Side chain choices for a nanobody against tetratricopeptide repeat protein 9A

A lysine stands out at this site on tetratricopeptide repeat protein 9A, placing a positive charge beside a leucine and a methionine on one helix. All structures and binding effects here come from computation rather than measurement, so they may be mistaken.

Target sequence: GLRPPAGDGERASRGASPAGAPNPGRLSEEQSKTVEAIEIDCYNSLAACLLQAELVNYERVKEYCLKVLKKEGENFKALYRSGVAFYHLGDYDKALYYLKEARTRQPTDTNVIRYIQLTEMKLSRCSQREKEAM

Starting nanobody: QVQLQESGGGLVQAGDSLRLSCTTSGSISSFDDMGWFRQAPGEEREFGASIERGGRTYYADSVKGRFTISRDNAKNTVYLQMNSLKAEDTAVYYCAAIRFLRGGGGSVKQYWGQGTQVTVSS

In silico complex, binder last:
Amino acid sequence: GLRPPAGDGERASRGASPAGAPNPGRLSEEQSKTVEAIEIDCYNSLAACLLQAELVNYERVKEYCLKVLKKEGENFKALYRSGVAFYHLGDYDKALYYLKEARTRQPTDTNVIRYIQLTEMKLSRCSQREKEAM
Amino acid sequence: QVQLQESGGGLVQAGDSLRLSCTTSGSISSFDDMGWFRQAPGEEREFGASIERGGRTYYADSVKGRFTISRDNAKNTVYLQMNSLKAEDTAVYYCAAIRFLRGGGGSVKQYWGQGTQVTVSS
């Protein structure tokens, strides 16, 4: 009929579940944090392995690092490696963004500093602003 | 040990041309990127021009159309042809080279020359 389906509210099963009967598929808060930490470590390790190859698949490095950043946005390794991946893919605007984010986490990291310098070489910072204005 | 040595600097008049050279002690083909930076007194070092292993070139807006970077692999030398020089081009010009390291997690090595003075009088 036209009655809204208020069945959930009408079922009035607001009583608590039986004490001590956890949902068998649910992870505890502690278990969920542990799973997330393992996932982050796995994606970071995959990215690191890819970067050791003779011919690096930077699209895949990017994908794994962005998965880490979705879960842990300030993760230095993922910020840095995202910047490296975008640099070698030719997206220098995004490379610079992630590298500068990495620099705020570890301001003295030599590779971060050098990749920022490299990226700025490719962008020619004045040229980038002029291109956008045109 | 990698060594970069610049030459070709000097004093010239506005409107003149100069060609800078940068010779490497090893094979130039071992570098992923080479280029030129410049530094005027009291200012930060700024990018001028670069050339990648594959030959693609990049220029700062302040020098586009006036400067041309090129290389000669047989002579292990990178050149910067500077035309229509202006007083604001006065600086120490540094050659730089880049090598990306495998197995280093994205590590990069950077090499610098000693610099060569270019002075453009009006």

Numbering is sequential along each chain, with no antibody scheme. At the start, that lysine, target Lys122, forms salt bridges with binder Asp33 and Glu52. The binder's framework residues Phe37 and Phe47 cover target Met121, while its CDR3 loop reaches from target Leu118 to Glu54. Mutations are always in the binder, and the partners they touch are in the target.

Variant 1. Phe100→Tyr + Gly104→Gln + Gln110→Phe all lie in CDR3. Phe100 rests against target Tyr87, His88, Tyr115 and Leu118, Gly104 has no lasting partner, and Gln110 grazes Arg114 and Gln117. Predicted affinity rises over the start, making this the current lead. Tyr100 adds a hydrogen bond to target Tyr87, Gln104 brushes Leu51, and Phe110 lies across Arg114, Gln117 and Leu118. The added hydroxyl and the broader nonpolar cover may both help.

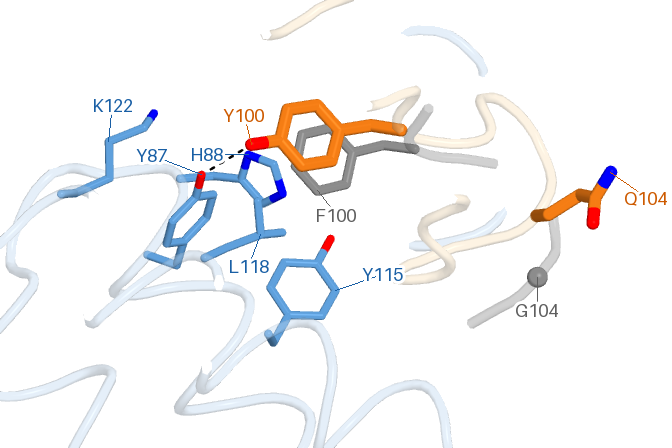
Phe100→Tyr and Gly104→Gln with target Tyr87, His88 and Tyr115, showing old side chains in gray, new ones in orange and target residues in blue. These views use one predicted model apiece and draw its polar contacts as dashes; some don't hold up in repeat predictions, and the text doesn't count them.

Variant 2. In Gly106→Ser + Lys109→Trp, both in CDR3, the outgoing glycine hydrogen bonds through its backbone to target Tyr80, and the lysine just reaches Arg114. Predicted affinity falls, so variant 1 stays. Ser106 keeps the bond and Trp109 settles against target Arg114, but binder Lys64 loses its bond to the backbone of target Ser124. The local contacts do not explain the decline.

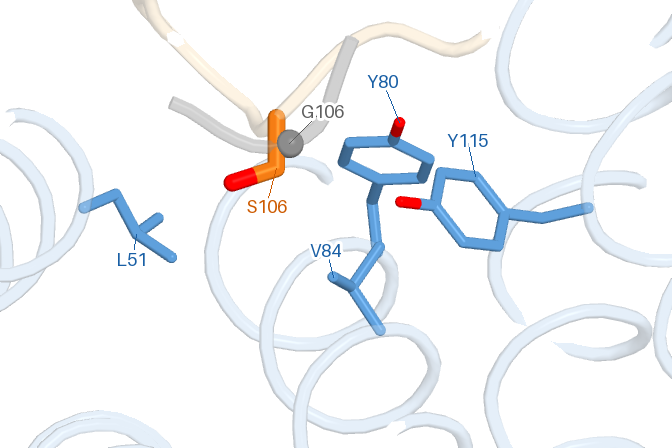
Gly106→Ser with target Leu51, Tyr80, Val84 and Tyr115.

Variant 3. Tyr58→Phe + Gly105→Ile changes a CDR2 ring lying on target Lys122 and a CDR3 glycine bonded backbone to backbone with Leu51. The pair becomes the current lead as predicted affinity rises. Phe58 now rests on target Arg125, while Ile105 makes only glancing contacts. Binder Gly103 takes over the Leu51 bond, and Gln104 meets target Ala48 and Gln52. Better seating of the ring or the loop could account for the gain.

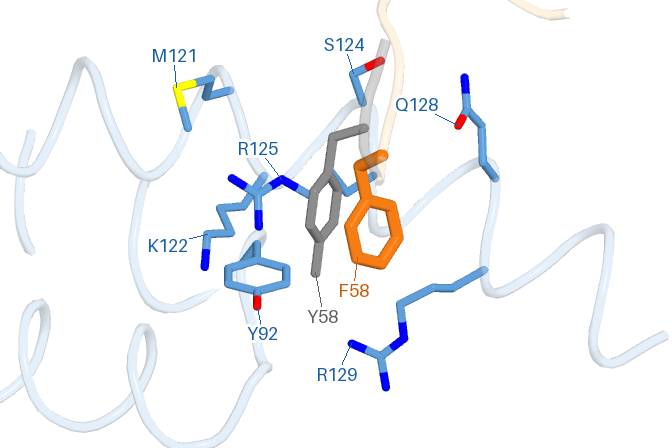
Tyr58→Phe with target Lys122, Arg125 and Gln128.

Variant 4. Phe58→Tyr + Tyr100→Asp alters the ring on target Arg125 and the ring against Tyr87 and His88. Predicted affinity falls sharply, and no reliable binding arrangement emerges. Since earlier designs accommodate Tyr58, the likelier cause is Asp100, which puts a short, charged group where an aromatic ring meets other rings.

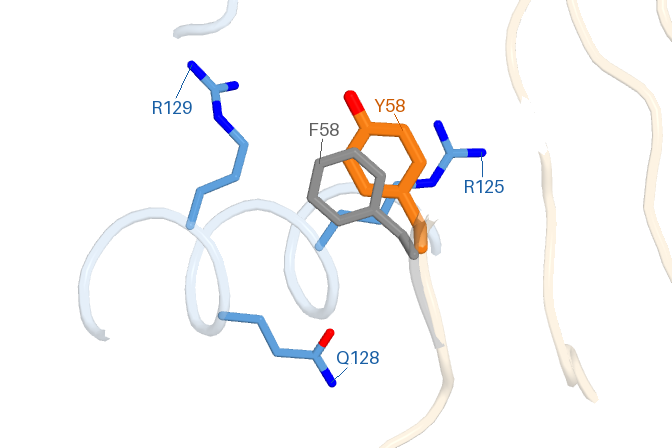
Phe58→Tyr laid onto the earlier pose, with target Arg125, Gln128 and Arg129.

Variant 5. Phe58→Asp + Val108→Phe replaces the Arg125 partner and a CDR3 valine nestled among target Arg114, Tyr115 and Leu118. The result is a large fall in predicted affinity, with the binder's placement uncertain. Phenylalanine may be too bulky for the valine's niche, and aspartate, despite its complementary charge, offers the arginine no ring to lie against.

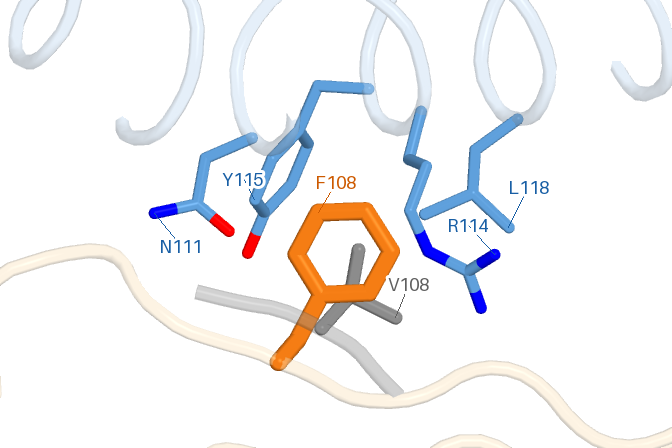
Val108→Phe with target Asn111, Arg114, Tyr115 and Leu118.

Variant 6. Next is Tyr100→Trp + Ile105→Gly. Tyr100 hydrogen bonds to target Tyr87, and Ile105 skims Leu51, Tyr80, Arg81 and Asn111. Predicted affinity falls steeply. Trp100 still contacts target Tyr87 and His88 but lacks the hydrogen bond, while binder Gly103 loses its Leu51 bond and Gln104 leaves Ala48 and Gln52. The larger ring, the more flexible glycine or both may unsettle CDR3.

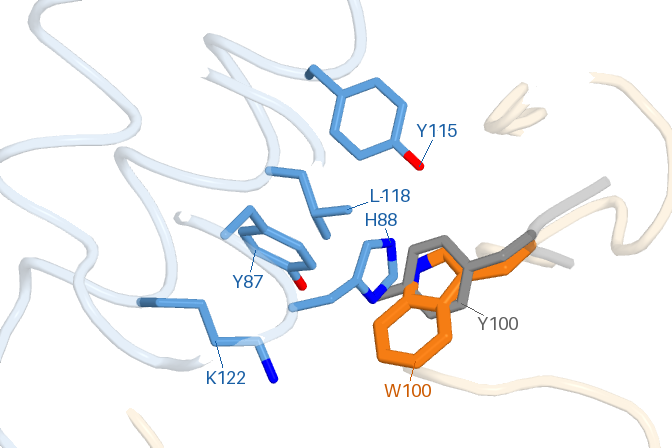
Tyr100→Trp with target Tyr87, His88 and Tyr115.

Variant 7. Tyr100→Arg + Phe110→Met exchanges two CDR3 rings, one against target Tyr87 and His88, the other against Arg114 and Leu118. Predicted affinity falls far below that of the current lead. There is no trustworthy structure to inspect, but flexible chains probably cover these surfaces less well than flat rings.

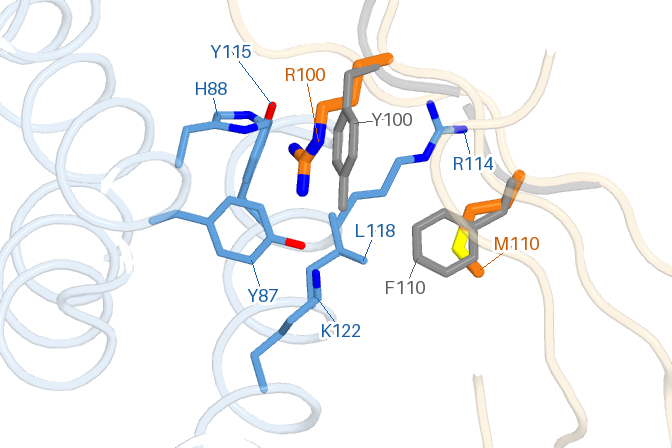
Tyr100→Arg and Phe110→Met laid onto the earlier pose, with target Tyr87, His88, Arg114 and Leu118.

Variant 8. Asp33→Tyr + Tyr59→Ser involves the CDR1 acid paired with target Lys122 and a CDR2 residue whose backbone bonds to Gln128. Here predicted affinity falls heavily. Tyr33 touches target Leu118 and Met121 and hydrogen bonds to Lys122, and the Ser59 backbone bonds to Ser124 and Gln128. However, both salt bridges to Lys122 disappear, and binder Phe37 leaves Met121. The added contacts apparently cannot replace the charge pairing.

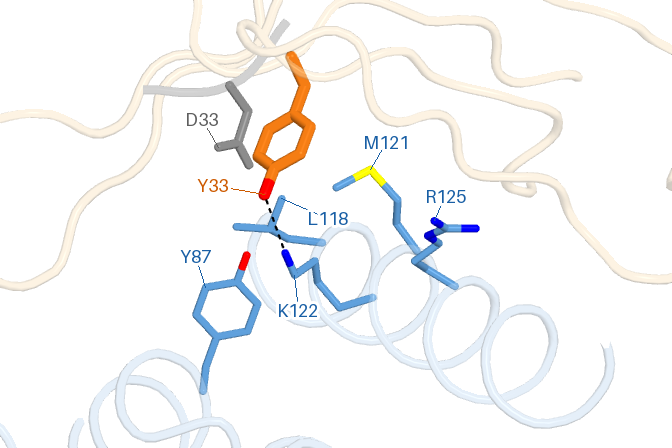
Asp33→Tyr with target Leu118, Met121 and Lys122.

Variant 9. Ile105→Gly + Gly106→Ser + Lys109→Trp changes the lightly engaged isoleucine, the glycine bonded to target Tyr80, and a lysine with no stable partner. Predicted affinity is essentially unchanged, and variant 3 remains the current lead. Ser106 adds contact with target Tyr80 and Val84, and Trp109 with Arg114, while binder Gln104 leaves Gln52. Gains and losses may cancel. This sequence differs from variant 2 only by Phe58 yet matches a better lead, which indirectly favors that phenylalanine.

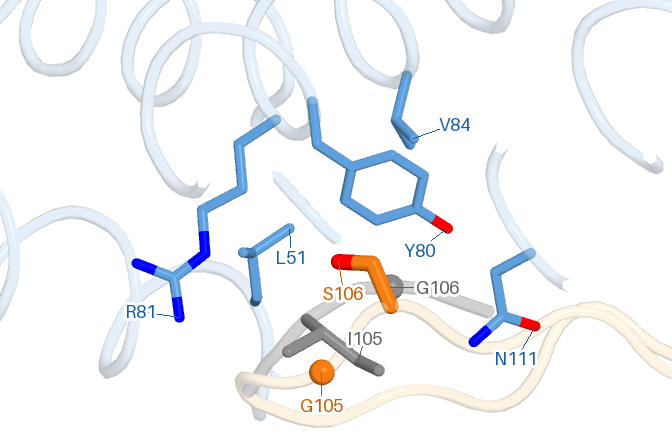
Gly106→Ser and Ile105→Gly with target Leu51, Tyr80 and Val84.

Variant 10. Asp33→Asn + Ile105→Arg + Ser107→His alters the Lys122 partner and two CDR3 residues that lightly touch target Tyr80 and Asn111. A steep fall in predicted affinity follows. Arg105 gains a salt bridge to target Asp109 and His107 rests on Asn111, but Asn33 only grazes Tyr87 and Lys122. Asparagine resembles aspartate in size, so the missing charge is a plausible cause, though it is not tested alone.

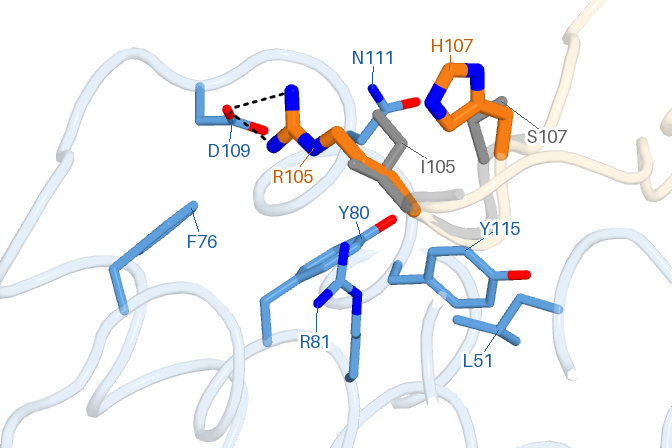
Ile105→Arg and Ser107→His with target Tyr80, Asp109 and Asn111.

Variant 11. Ser50→Arg + Ile98→Val changes a CDR2 serine at the edge of target Met121 and a CDR3 isoleucine against Leu118. Predicted affinity falls a long way, and the complex cannot be modelled with confidence. Arginine may crowd the methionine and repel target Lys122 and Arg125, while valine offers less nonpolar surface.

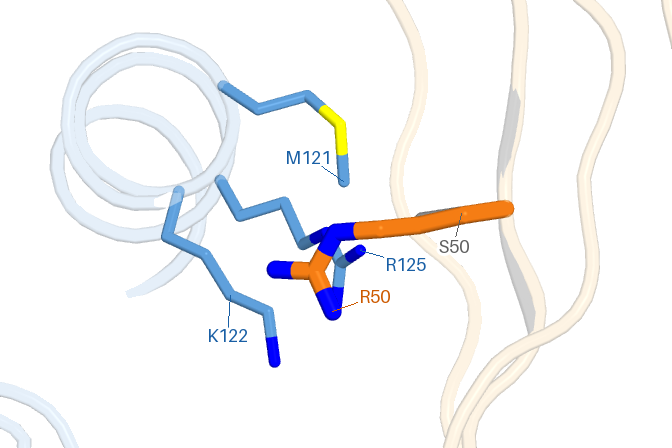
Ser50→Arg laid onto the earlier pose, with target Met121, Lys122 and Arg125.

Variant 12. Phe58→Tyr + Gln104→Gly restores two starting residues. Phe58 lies on target Arg125, while Gln104 contacts Ala48 and Gln52 and bonds through its backbone to Arg81. Predicted affinity falls sharply. The binder shifts, bringing its Tyr58 against target Arg125, Gln128 and Arg129. Salt bridges form to target Arg129 and Glu132, but both to Lys122 break. Phe58, Gln104 or both may help hold the earlier position.

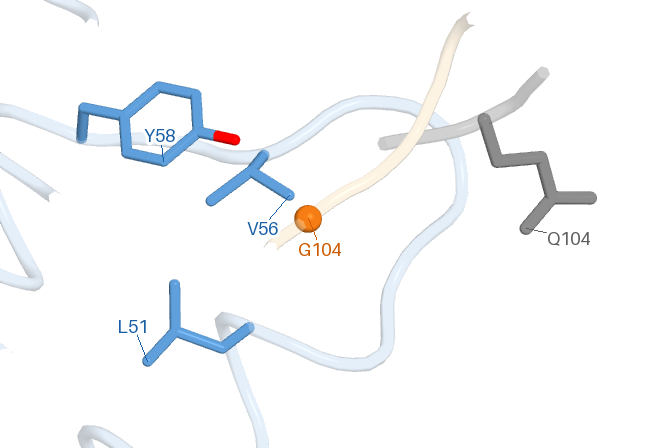
Gln104→Gly with target Leu51, Val56 and Tyr58, the old binder laid onto the new pose.

Variant 13. Tyr59→Ser + Lys109→Trp replaces the tyrosine whose backbone bonds to target Gln128 and the unengaged lysine. Predicted affinity rises, and this succeeds variant 3 as the current lead. Trp109 lies against target Arg114, Ser59 merely brushes Arg125, and binder Val108 regains a backbone bond to Asn111. An indole suits an arginine neighbor and may supply the gain. The result also points to Gly106→Ser and Asp33→Tyr as the likelier liabilities in variants 2 and 8.

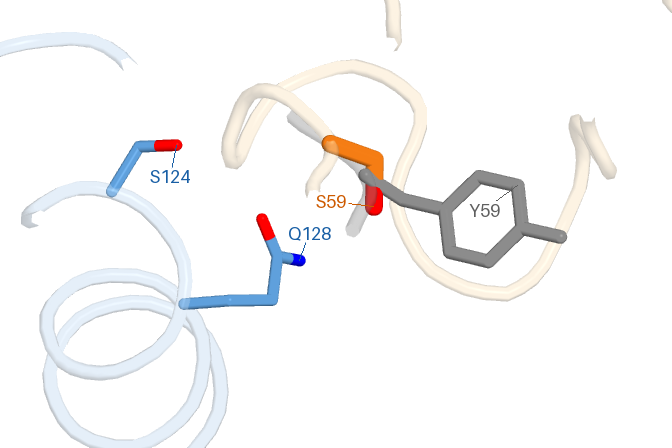
Tyr59→Ser with target Ser124 and Gln128.

Variant 14. Asp33→Trp + Phe110→Arg swaps the acid at target Lys122 and the ring across Arg114, Gln117 and Leu118. The fall in predicted affinity is large, leaving no dependable pose. Tryptophan cannot form a salt bridge, and arginine would sit near the like charge of target Arg114, so either could be responsible.

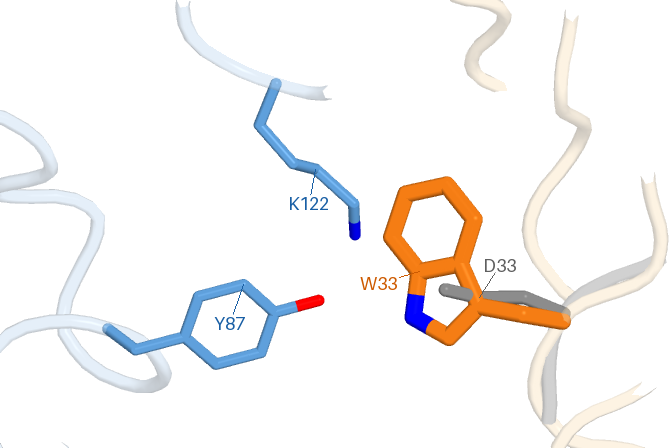
Asp33→Trp laid onto the earlier pose, with target Tyr87 and Lys122.

Variant 15. Gly103→Tyr + Val108→Met enlarges the CDR3 glycine bonded to target Leu51 and the valine among Arg114, Tyr115 and Leu118. Predicted affinity falls greatly, and how the binder would sit is unclear. The loop may need glycine's backbone freedom, or the valine's niche may not admit a longer chain.

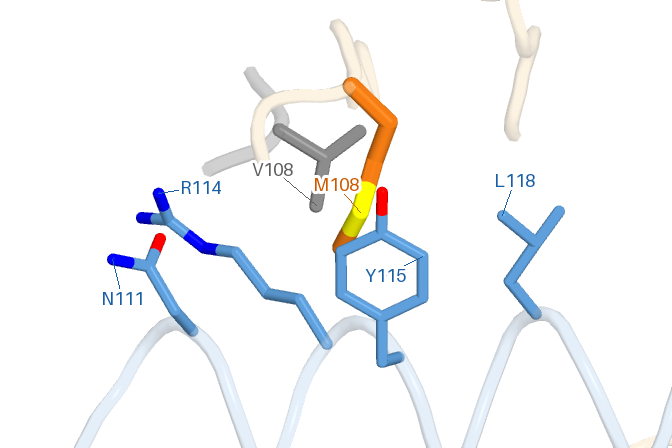
Val108→Met with target Asn111, Arg114, Tyr115 and Leu118.

Variant 16. Asp33→Glu + Ile98→Leu makes conservative changes to the partners of target Lys122 and Leu118. Predicted affinity falls. Both new residues keep those contacts, but binder Val108 loses its bond to target Asn111 and its contact with Leu118. The longer acid or the altered branching may nudge CDR3 out of place.

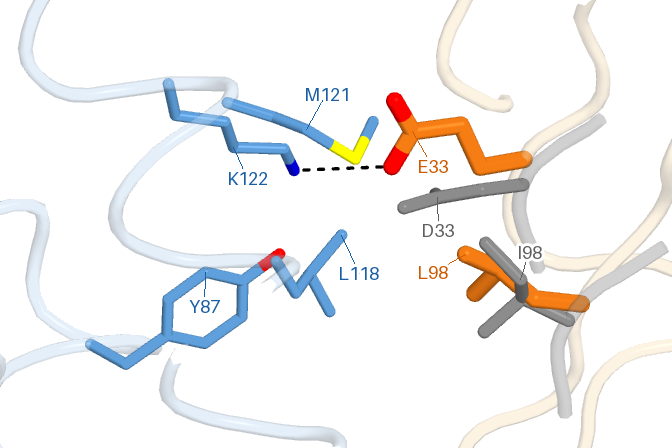
Asp33→Glu and Ile98→Leu with target Leu118, Met121 and Lys122.

Variant 17. Tyr100→Thr + Val108→Ser puts small hydroxyl side chains in place of the ring on target Tyr87, His88 and Tyr115 and the valine on Arg114, Tyr115 and Leu118. Predicted affinity falls steeply, with no credible bound structure. Both replacements probably leave too much nonpolar surface uncovered.

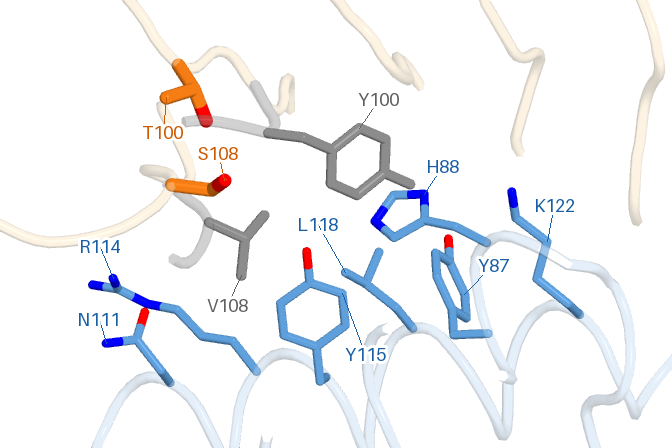
Val108→Ser and Tyr100→Thr laid onto the earlier pose, with target Tyr87, His88, Tyr115 and Leu118.

The best design overall is variant 13, with a confidently modelled interface and predicted affinity far above the start. It carries Tyr58→Phe + Tyr59→Ser + Phe100→Tyr + Gly104→Gln + Gly105→Ile + Lys109→Trp + Gln110→Phe.

Final sequence: QVQLQESGGGLVQAGDSLRLSCTTSGSISSFDDMGWFRQAPGEEREFGASIERGGRTFSADSVKGRFTISRDNAKNTVYLQMNSLKAEDTAVYYCAAIRYLRGQIGSVWFYWGQGTQVTVSS

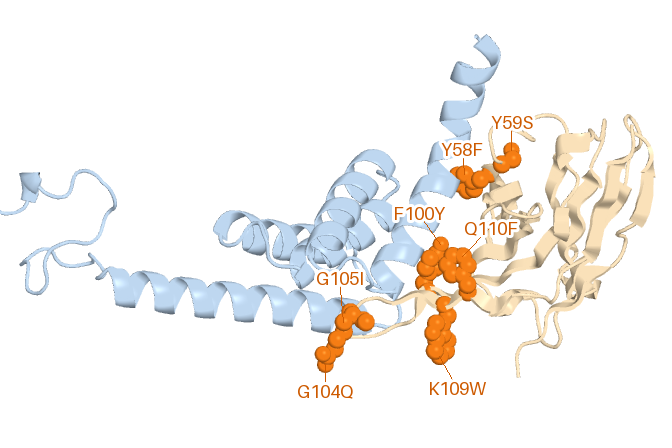
The whole final complex, with the target pale blue, the binder pale orange and side chains that differ from the start as orange spheres.

For this target, the predictions favor charge pairing beside a closely fitted nonpolar patch. Binder Asp33 and Glu52 hold target Lys122, Phe37 and Phe47 cover Met121, and Ile98 and a compact Val108 fit against Leu118. Around these they favor aromatic side chains on the binder: Tyr100 to contact and hydrogen bond with target Tyr87, Phe58 along Lys122 and Arg125, and Trp109 and Phe110 at Arg114. CDR3 completes the interface with backbone bonds from Gly103, Gln104, Gly106 and Val108, while the Gln104 side chain meets target Ala48 and Gln52.

Because the mutations come in groups, most single-position preferences remain inferences. With that caution, the predictions argue against removing the charge at binder position 33, trading away the rings at 58, 100 or 110, making 108 larger or polar, and adding bulk at 50 or 103. New salt bridges elsewhere do not rescue any variant that gives up the pairing of binder Asp33 with target Lys122.